# Designing a minibinder against a polysaccharide export protein

The target is a polysaccharide biosynthesis/export family protein from Rhodospirillaceae.

Target sequence: MTTRTIGALFLGLALAACSYLPSAPAPAQTDAGTAGRSAPVDSHQPSAVPGSSYFLAPGDVLQISVWGEEKLDLEVLVLPSSQISFPLVGELSTRGKTPDTLRDEIRDRLKVYIPNAEVTVSVKAPLGHAYHVVGQVNKPGEIVNSRNITVMQALSIAGGVTPFADEGGIIVLRRTSDGEVSFPFPYKDVIRGRSLDQDIVLKPGDVIVVPTAGLLF

Starting binder sequence: DDEEFFSYVLSLGNEFLSKYPSPEVRKLFSSFFQNYRRNRPSYPKKNKALAQKQFFQQFEAQKEIVERRKEELEEERRRRRRRRRRRR

Here is the predicted structure of the unmutated complex.
Amino acid sequence: MTTRTIGALFLGLALAACSYLPSAPAPAQTDAGTAGRSAPVDSHQPSAVPGSSYFLAPGDVLQISVWGEEKLDLEVLVLPSSQISFPLVGELSTRGKTPDTLRDEIRDRLKVYIPNAEVTVSVKAPLGHAYHVVGQVNKPGEIVNSRNITVMQALSIAGGVTPFADEGGIIVLRRTSDGEVSFPFPYKDVIRGRSLDQDIVLKPGDVIVVPTAGLLF
Amino acid sequence: DDEEFFSYVLSLGNEFLSKYPSPEVRKLFSSFFQNYRRNRPSYPKKNKALAQKQFFQQFEAQKEIVERRKEELEEERRRRRRRRRRRR
């Protein structure tokens, strides 16, 4: 005989719904400085199309609202699989989609249940677009931005390099399926308007390393 | 714990399906539960409570809108039957 303790535990969870309010502070930022390795010459260029549309990424938090439907105004997490889940619609892939194309797809699928649905998709928290700047910058740490940004834009958001920076040793670390690769960043050339194709657009998870000037011998 | 949470919501879903035993409603809810179960290992531990809150909110919204839509279609069918009887 299996005795199920039903209902009483989950009625207590109705009171625990008040504890859904996260009281946990943001975790302390970690300065994971992995610096100093020489970068190979990169024969395999990253995409250099700045100012592209915002593409949804795993970790993004969306606000999806349907006009006139109070219960369809929901925060939705983009899963590591690049999928979201929304009532009546089910799972949708966000891969290669913007908020606008996702909105149109949700609206079309909702028509079975809500014939004149008006849907809004917005990025509440672009947490899937996190970049890290470590080393000799004025504001090291995590950068979260709703736009695709370049290396120079990230350095600017980090407050610029310090006087102790090795400007010639700046690299971008990127994790790929084959391991971590590095791209040298010719900072001095780019700030002088040269090698502008090397001011690449960052991908989520990229780390910019600004080494300390190792003078010399 | 998350397994107790899922079992509770699943029991509520089965209760709803007994009230609305249509193939399309069953498919809608079974895929909703299967999707949550499949994606469960992907949630970081720090986001577990958020994931449960979002899942429950989506479950309740789905139930209410399906119920409302079924009632609207049934009332529409009743109005069409009354018009046909009056014309004959």
């Amino acid at each position: 005989m299996t005795t199920r303790t039903i209902g009483a535990l989950f009625l207590g969870l109705a009171l625990a719904a008040c504890s859904y309010l996260p009281s946990a502070p943001a975790p302390a930022q970690t300065d994971a400085g992995t610096a100093g390795r020489s970068a190979p010459v990169d024969s395999h260029q990253p995409s250099a199309v700045p100012g592209s549309s915002y593409f949804l990424a795993p970790g993004d938090v969306l606000q999806i609202s349907v006009w006139g439907e109070e219960k369809l105004d929901l925060e939705v997490l983009v899963l590591p699989s690049s999928q979201i889940s929304f009532p009546l619609v089910g799972e949708l892939s966000t891969r290669g989609k913007t908020p606008d194309t996702l909105r149109d797809e949700i609206r079309d699928r909702l028509k079975v249940y809500i014939p004149n649905a008006e849907v809004t998709v917005s990025v509440k928290a672009p947490l899937g677009h996190a970049y890290h700047v470590v080393g000799q910058v004025n504001k090291p740490g995590e950068i979260v931005n709703s736009r695709n940004i370049t290396v120079m834009q990230a350095l600017s958001i980090a407050g610029g390099v310090t006087p102790f920076a090795d400007e010639g040793g700046i690299i971008v670390l990127r994790r790929t399926s084959d391991g971590e690769v590095s791209f040298p960043f010719p900072y001095k050339d780019v700030i002088r308007g040269r090698s502008l194709d090397q001011d690449i657009v960052l991908k989520p998870g990229d780390v910019i390393v600004v080494p300390t000037a190792g003078l010399l011998f | 714990d998350d397994e107790e949470f899922f079992s509770y919501v699943l029991s509520l879903g089965n209760e709803f399906l007994s009230k609305y035993p249509s193939p399309e409603v069953r498919k809608l809810f079974s895929s909703f539960f299967q999707n949550y179960r499949r994606n469960r290992p992907s949630y970081p531990k720090k986001n577990k409570a958020l994931a449960q809150k979002q899942f429950f909110q989506q479950f309740e919204a789905q139930k209410e809108i399906v119920e409302r839509r079924k009632e609207e279609l049934e009332e529409e069918r009743r109005r069409r039957r009354r018009r046909r009887r009056r014309r004959r």

All structures and binding outcomes here are computed predictions, and none has been checked by experiment.

## The binder's helix 3 and the loop before it

Is a binder mutant with Gln57 to Lys, Gln58 to Asp and Arg68 to Lys predicted to leave binding intact?

Result: No, it is far worse, with no reliable placement on the target. In the baseline, the best design so far, these helix 3 residues differ in their roles. Gln57 only grazes target Leu74, Gln58 hydrogen-bonds to target Ser85 and rests against Pro87, and Arg68 forms a salt bridge with target Glu69. The shorter, charged Asp may fail to replace Gln58, though no edit is isolated.

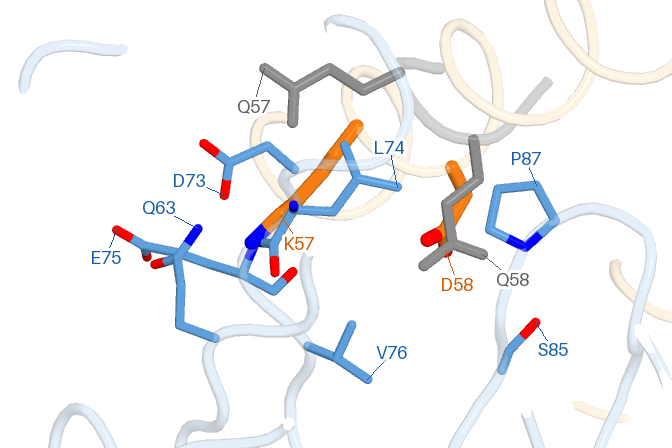
Gln58 to Asp and Gln57 to Lys, laid onto the baseline pose near target Leu74, Ser85 and Pro87, with old side chains gray, new ones orange and target residues blue. Here and below, any dashes link polar atoms that lie close in one sampled model; the discussion ignores those that don't recur across predictions.

Briefly: Lys46 to Arg and predicted binding?

Result: Essentially no effect. Neither side chain makes steady target contact from this loop, and the positive charge is retained. The baseline stays.

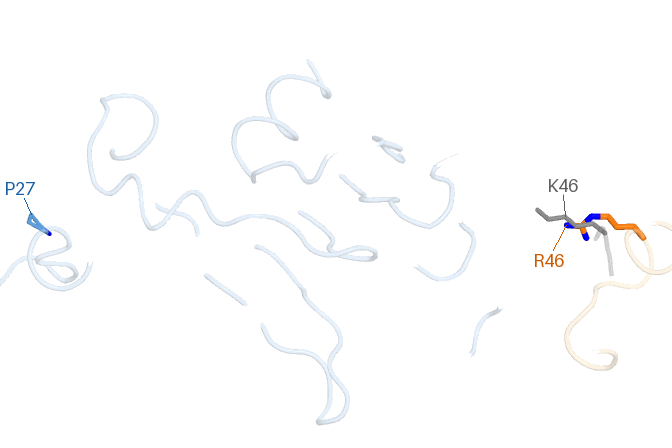
Lys46 to Arg, with target Pro27.

## Around target Lys71, Leu88 and Glu91

Is the mutant with Phe5 to Leu, Phe32 to Ala and Glu64 to Gln likely to gain or lose affinity?

Result: Likely to lose a great deal, and its bound position is uncertain. Gln cannot keep Glu64's salt bridge with target Lys71. Neither Phe contacts the target steadily, but trimming Phe32 in helix 2 could weaken the binder's own fold. These possibilities cannot be separated here.

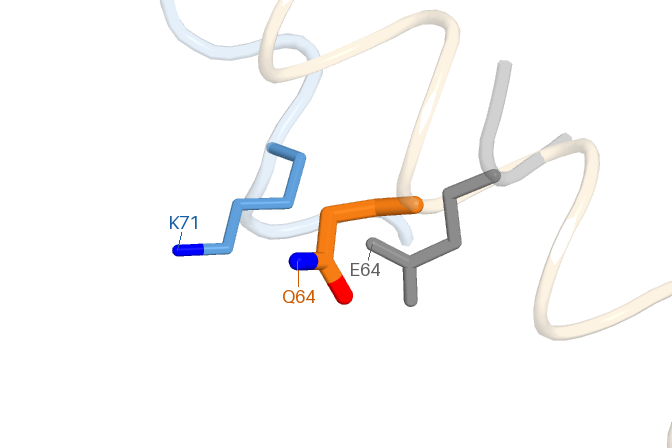
Glu64 to Gln, with target Lys71.

Would Asn39 to His with Gln57 to Met be expected to bind better or worse than the baseline?

Result: Neither; about the same. In helix 2, His39 keeps Asn's contact with target Leu79 and hydrogen bond to Glu91, and adds a bond to target Gln83. Met57 lies more fully against target Leu74, and binder Gln54 gains contact with target Leu77. The extra contacts bring no clear benefit, and neither edit is kept.

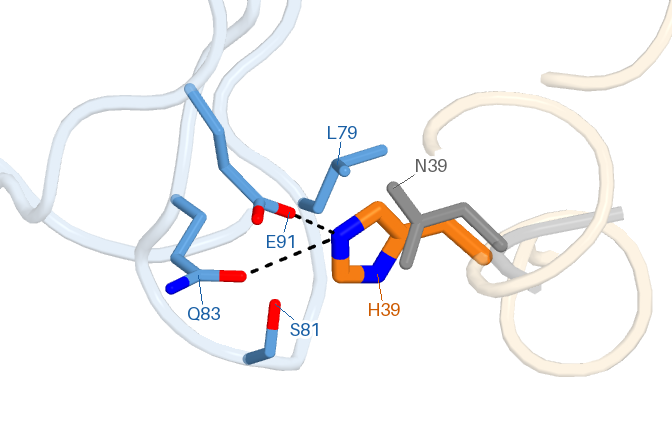
Asn39 to His, with target Leu79, Ser81, Gln83 and Glu91.

Do Gln62 to Leu and Glu64 to Val leave modelled binding intact?

Result: No, they impair it, and the binder shifts. Leu62 touches target Pro87 and Leu88 but cannot make Gln's hydrogen bond to the Leu88 backbone. Val64 still meets target Lys71, without the salt bridge. Nonpolar contact apparently fails to compensate, though either edit could be responsible.

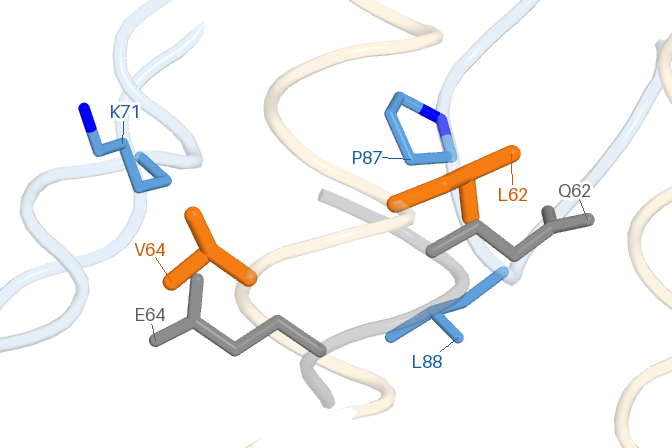
Gln62 to Leu and Glu64 to Val, with target Lys71, Pro87 and Leu88.

Briefly: what is predicted for Lys53 to Arg with Ala61 to Gly?

Result: Binding is greatly impaired, with no dependable bound arrangement. Lys53 has no steady target contact, whereas Ala61 sits against target Lys71. Gly removes that methyl group and tends to loosen helices, making it the likelier cause.

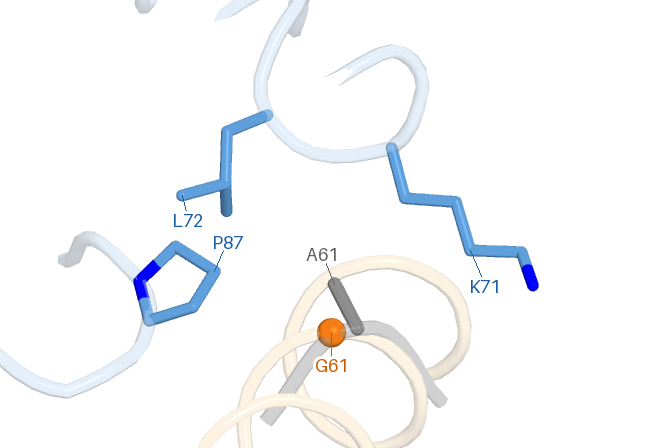
Ala61 to Gly, laid onto the baseline pose by target Lys71, Leu72 and Pro87.

Is affinity likely to rise or fall with Leu28 to Phe and Val66 to Leu?

Result: Likely to fall sharply, and the complex is not reliably modelled. Leu28, in helix 2, rests against target Leu88, while Val66, in helix 3, brushes target Leu88 and Tyr113. Both replacements are larger, so crowding is plausible.

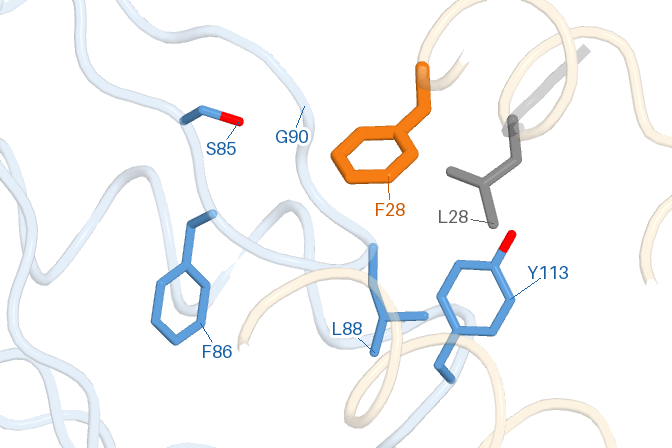
Leu28 to Phe, laid onto the baseline pose among target Ser85, Phe86, Leu88, Gly90 and Tyr113.

## The target strands from Leu74 to Phe86

Would Asn39 to Gln, Tyr43 to Arg and Val66 to Lys give better or worse predicted binding than the baseline?

Result: Far worse, with no trustworthy pose. Asn39 hydrogen-bonds to target Glu91, and the loop residue Tyr43 covers target Leu77 and Leu79. Arg43 and Lys66 would bring charge near nonpolar surfaces, while the longer Gln39 might misplace its amide. Any of these could contribute.

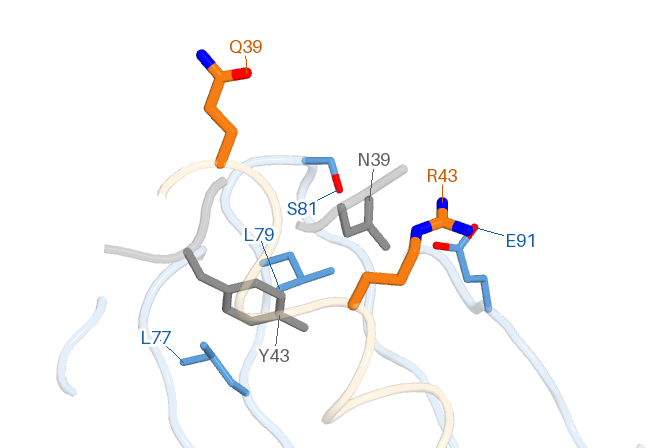
Tyr43 to Arg and Asn39 to Gln, laid onto the baseline pose near target Leu77, Leu79, Ser81 and Glu91.

Is binding expected to survive Gln58 to Asp, Ala61 to Leu and Arg68 to Glu?

Result: No, it is severely impaired, and the binder's placement is unresolved. Asp again replaces the amide that bonds to target Ser85, Leu adds bulk beside target Lys71, and Glu68 would face target Glu69 with a like charge. Each is a plausible liability.

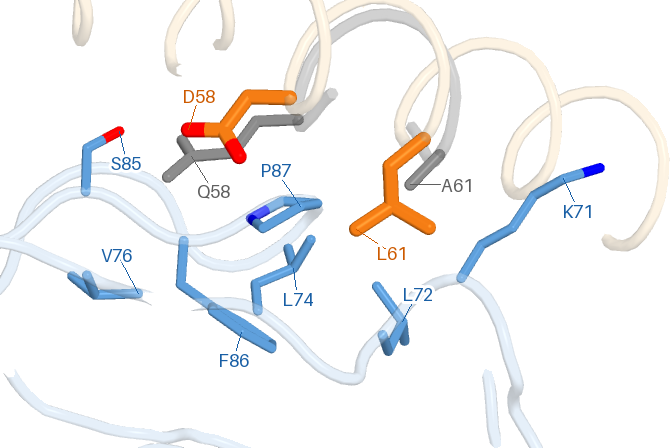
Gln58 to Asp and Ala61 to Leu, laid onto the baseline pose near target Lys71, Leu72, Ser85 and Pro87.

Briefly: Gln57 to Val plus Gln58 to Phe, and computed binding?

Result: Much worse, with no convincing docked structure. Position 57 is peripheral and has already accepted Met, although Val suits helices less well. Phe58 cannot hydrogen-bond to target Ser85, which seems the stronger explanation.

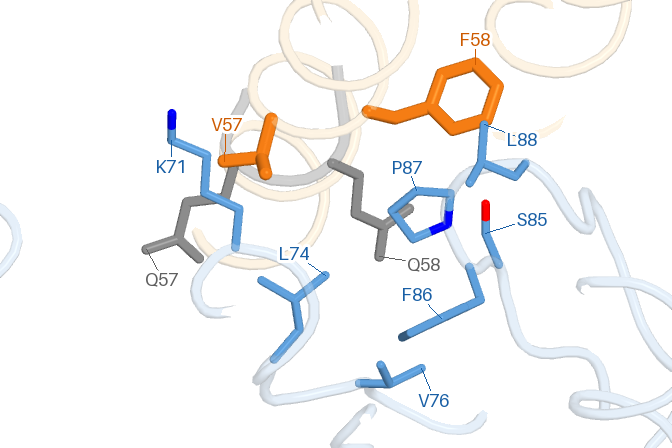
Gln58 to Phe and Gln57 to Val, laid onto the baseline pose near target Leu74, Val76, Ser85 and Pro87.

Is the Leu50 to Phe mutant likely to gain or lose affinity?

Result: Likely to gain. Leu50, early in helix 3, has no steady target contact, but Phe reaches target Glu75 and Leu77. Its broad ring probably covers strand surface that Leu leaves exposed, outweighing the loss of binder Gln54's hydrogen bond to the target Glu75 backbone. This mutant becomes the baseline.

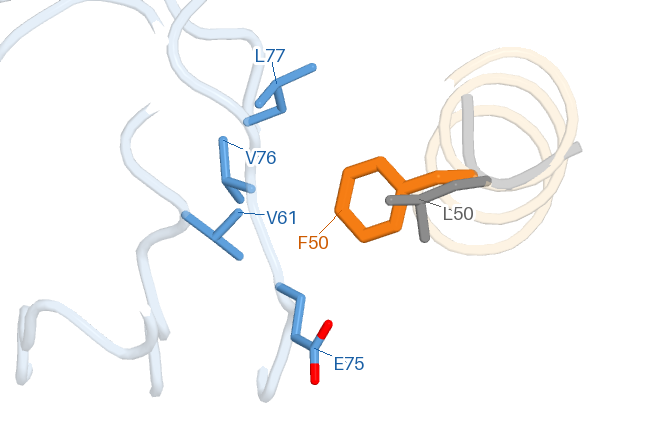
Leu50 to Phe, with target Val61, Glu75, Val76 and Leu77.

Would Gln54 to Met be predicted to bind better or worse than this baseline?

Result: Neither; about the same. Gln54 now hydrogen-bonds to the backbone of target Leu77, whereas Met lies against target Val76 and Leu77. Nonpolar contact seems to offset the lost bond. Gln54 stays.

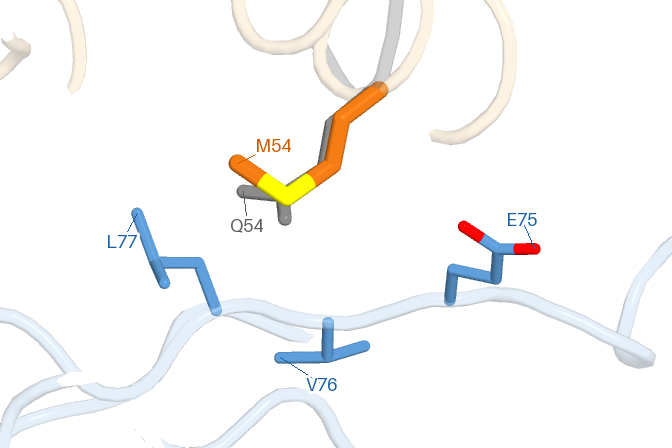
Gln54 to Met, with target Glu75, Val76 and Leu77.

## The target's central loop and the interface margins

Does Gln62 to Ser leave predicted binding intact?

Result: No, it falls steeply, and no reliable pose emerges. Gln62 both touches target Leu88 and hydrogen-bonds to its backbone. Ser is polar but probably too short for either job. Together with the earlier Leu mutant, this suggests a need for both reach and hydrogen bonding.

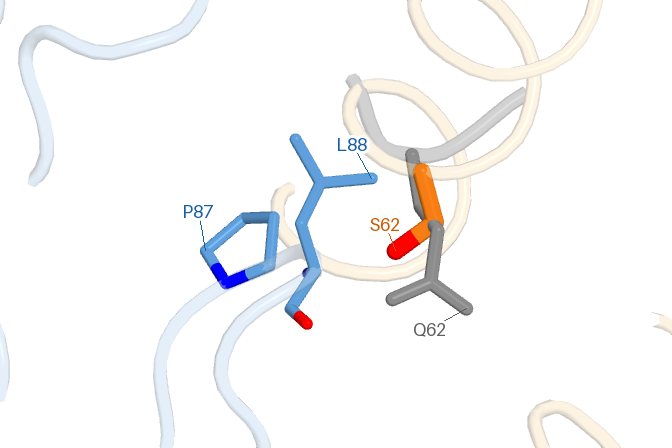
Gln62 to Ser, laid onto the baseline pose by target Pro87 and Leu88.

Briefly: Phe5 to Leu with Pro44 to Asn, and modelled binding?

Result: They improve it, and both enter the baseline. Neither position, in helix 1 or the loop, contacts the target steadily before or after. Contact with target Leu77 passes from binder Tyr43 to binder Asn47, perhaps because the loop relaxes without Pro, but the contacts do not clearly explain the gain. Leu5 is evidently tolerable here, which points to the other edits in its earlier mutant.

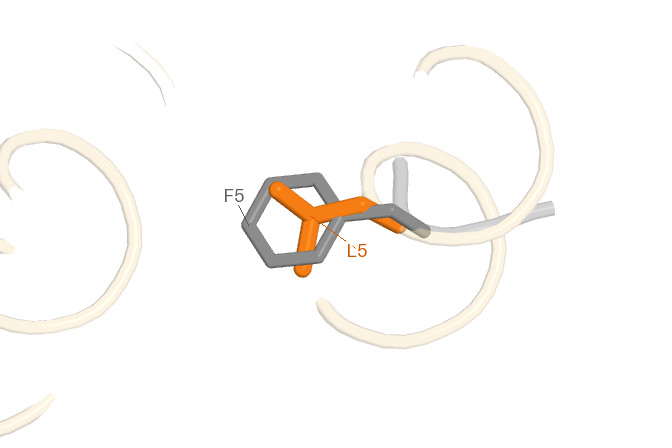
Phe5 to Leu, with no target residue near enough to draw.

Is affinity likely to be gained or lost with Glu24 to Ala, Asn39 to Gln and Gln58 to Leu?

Result: Likely lost, by a wide margin, with the pose left uncertain. Glu24, in helix 2, has no steady target contact. Gln39 may again disturb the bond to target Glu91, and Leu58 cannot hydrogen-bond to target Ser85. Every mutant that replaces Gln58 fares badly, though always with other edits present.

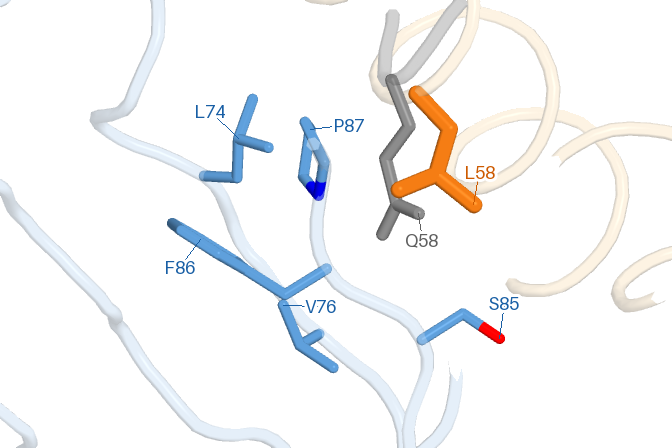
Gln58 to Leu, with target Leu74, Val76, Ser85, Phe86 and Pro87.

Would Phe50 to Ile, Ile65 to Pro and Val66 to Ala be expected to bind better or worse than the baseline?

Result: Far worse, with no credible placement. Phe50 now spans target Val61, Glu75, Val76 and Leu77, which the smaller Ile is unlikely to match. Ile65 nestles against target Leu72 and Leu88, and Pro there would probably distort helix 3. Ala66 trims a marginal contact. Their separate costs are unknown.

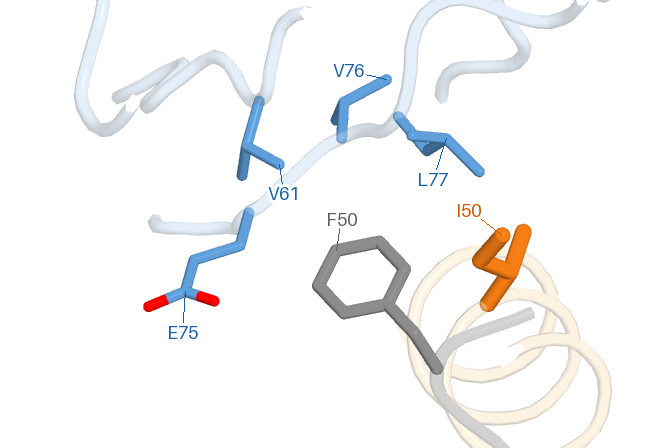
Phe50 to Ile, laid onto the baseline pose by target Val61, Glu75, Val76 and Leu77.

Do Ser42 to Gln, Glu64 to Ala and Arg69 to Tyr leave predicted binding intact?

Result: Yes, and they improve it, so all are kept. In helix 2, Ser42 touches only target Pro80, while the longer Gln also reaches Leu79 and hydrogen-bonds to the backbone and side chain of Ser81. In helix 3, Tyr69 rests against target Tyr113, which Arg only skims in the baseline. Ala64 still touches target Lys71, so that salt bridge is dispensable in this combination. No single edit can take the credit.

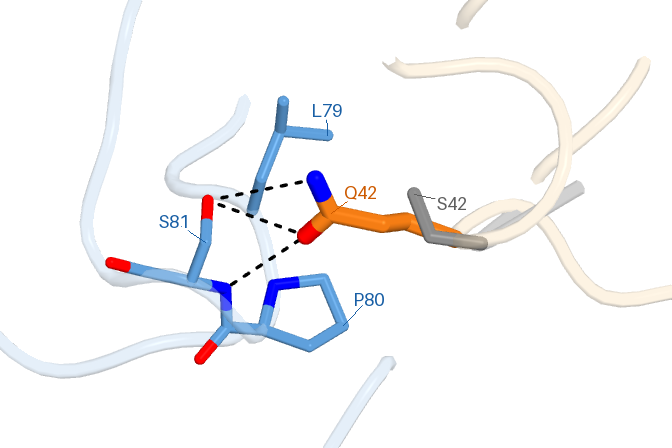
Ser42 to Gln, with the old binder laid onto the new pose beside target Leu79, Pro80 and Ser81.

## What this target wants from a binder

The best design carries Phe5 to Leu, Ser42 to Gln, Pro44 to Asn, Leu50 to Phe, Glu64 to Ala and Arg69 to Tyr. It is predicted to bind far better than the start, with a confidently modelled interface.

Final binder sequence: DDEELFSYVLSLGNEFLSKYPSPEVRKLFSSFFQNYRRNRPQYNKKNKAFAQKQFFQQFEAQKAIVERYKEELEEERRRRRRRRRRRR

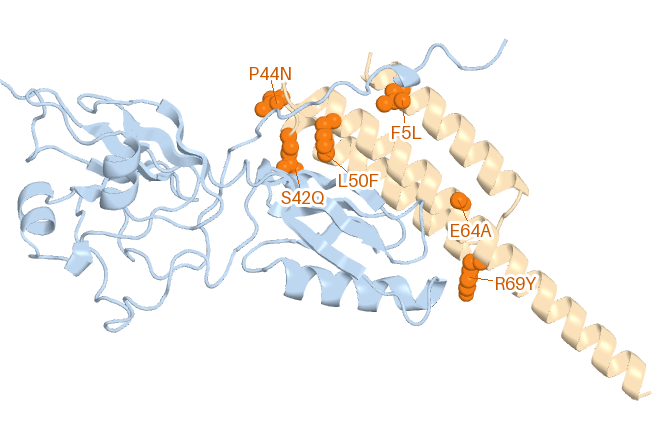
The final complex, with the target pale blue, the binder pale orange and side chains that differ from the start as orange spheres.

The predictions favor long, neutral hydrogen-bonding side chains at the center of helix 3: Gln58 for target Ser85 and Gln62 for the target Leu88 backbone. They also favor an aromatic ring at binder position 50, over target Val61 and Glu75 to Leu77. Positions 50 and 62 have the clearest evidence, from single edits.

Combined edits suggest keeping binder Leu28 and Ile65 against target Leu88, a small Ala61 by target Lys71, Tyr43 on target Leu79, and a positive Arg68 opposite target Glu69. Binder Arg38 and Asn39 engage target Glu91, and His also serves at 39. At the margins, the favored design has Gln42 reaching target Ser81 and Tyr69 against target Tyr113. Binder positions 46, 54, 57 and 64 allow some variation.

The predictions argue against shortening Gln62 and, less directly, against acidic or nonpolar residues at 58, Gln at 39, extra bulk at 28 or 61, charge reversal at 68, and Gly or Pro within the contacting stretch of helix 3.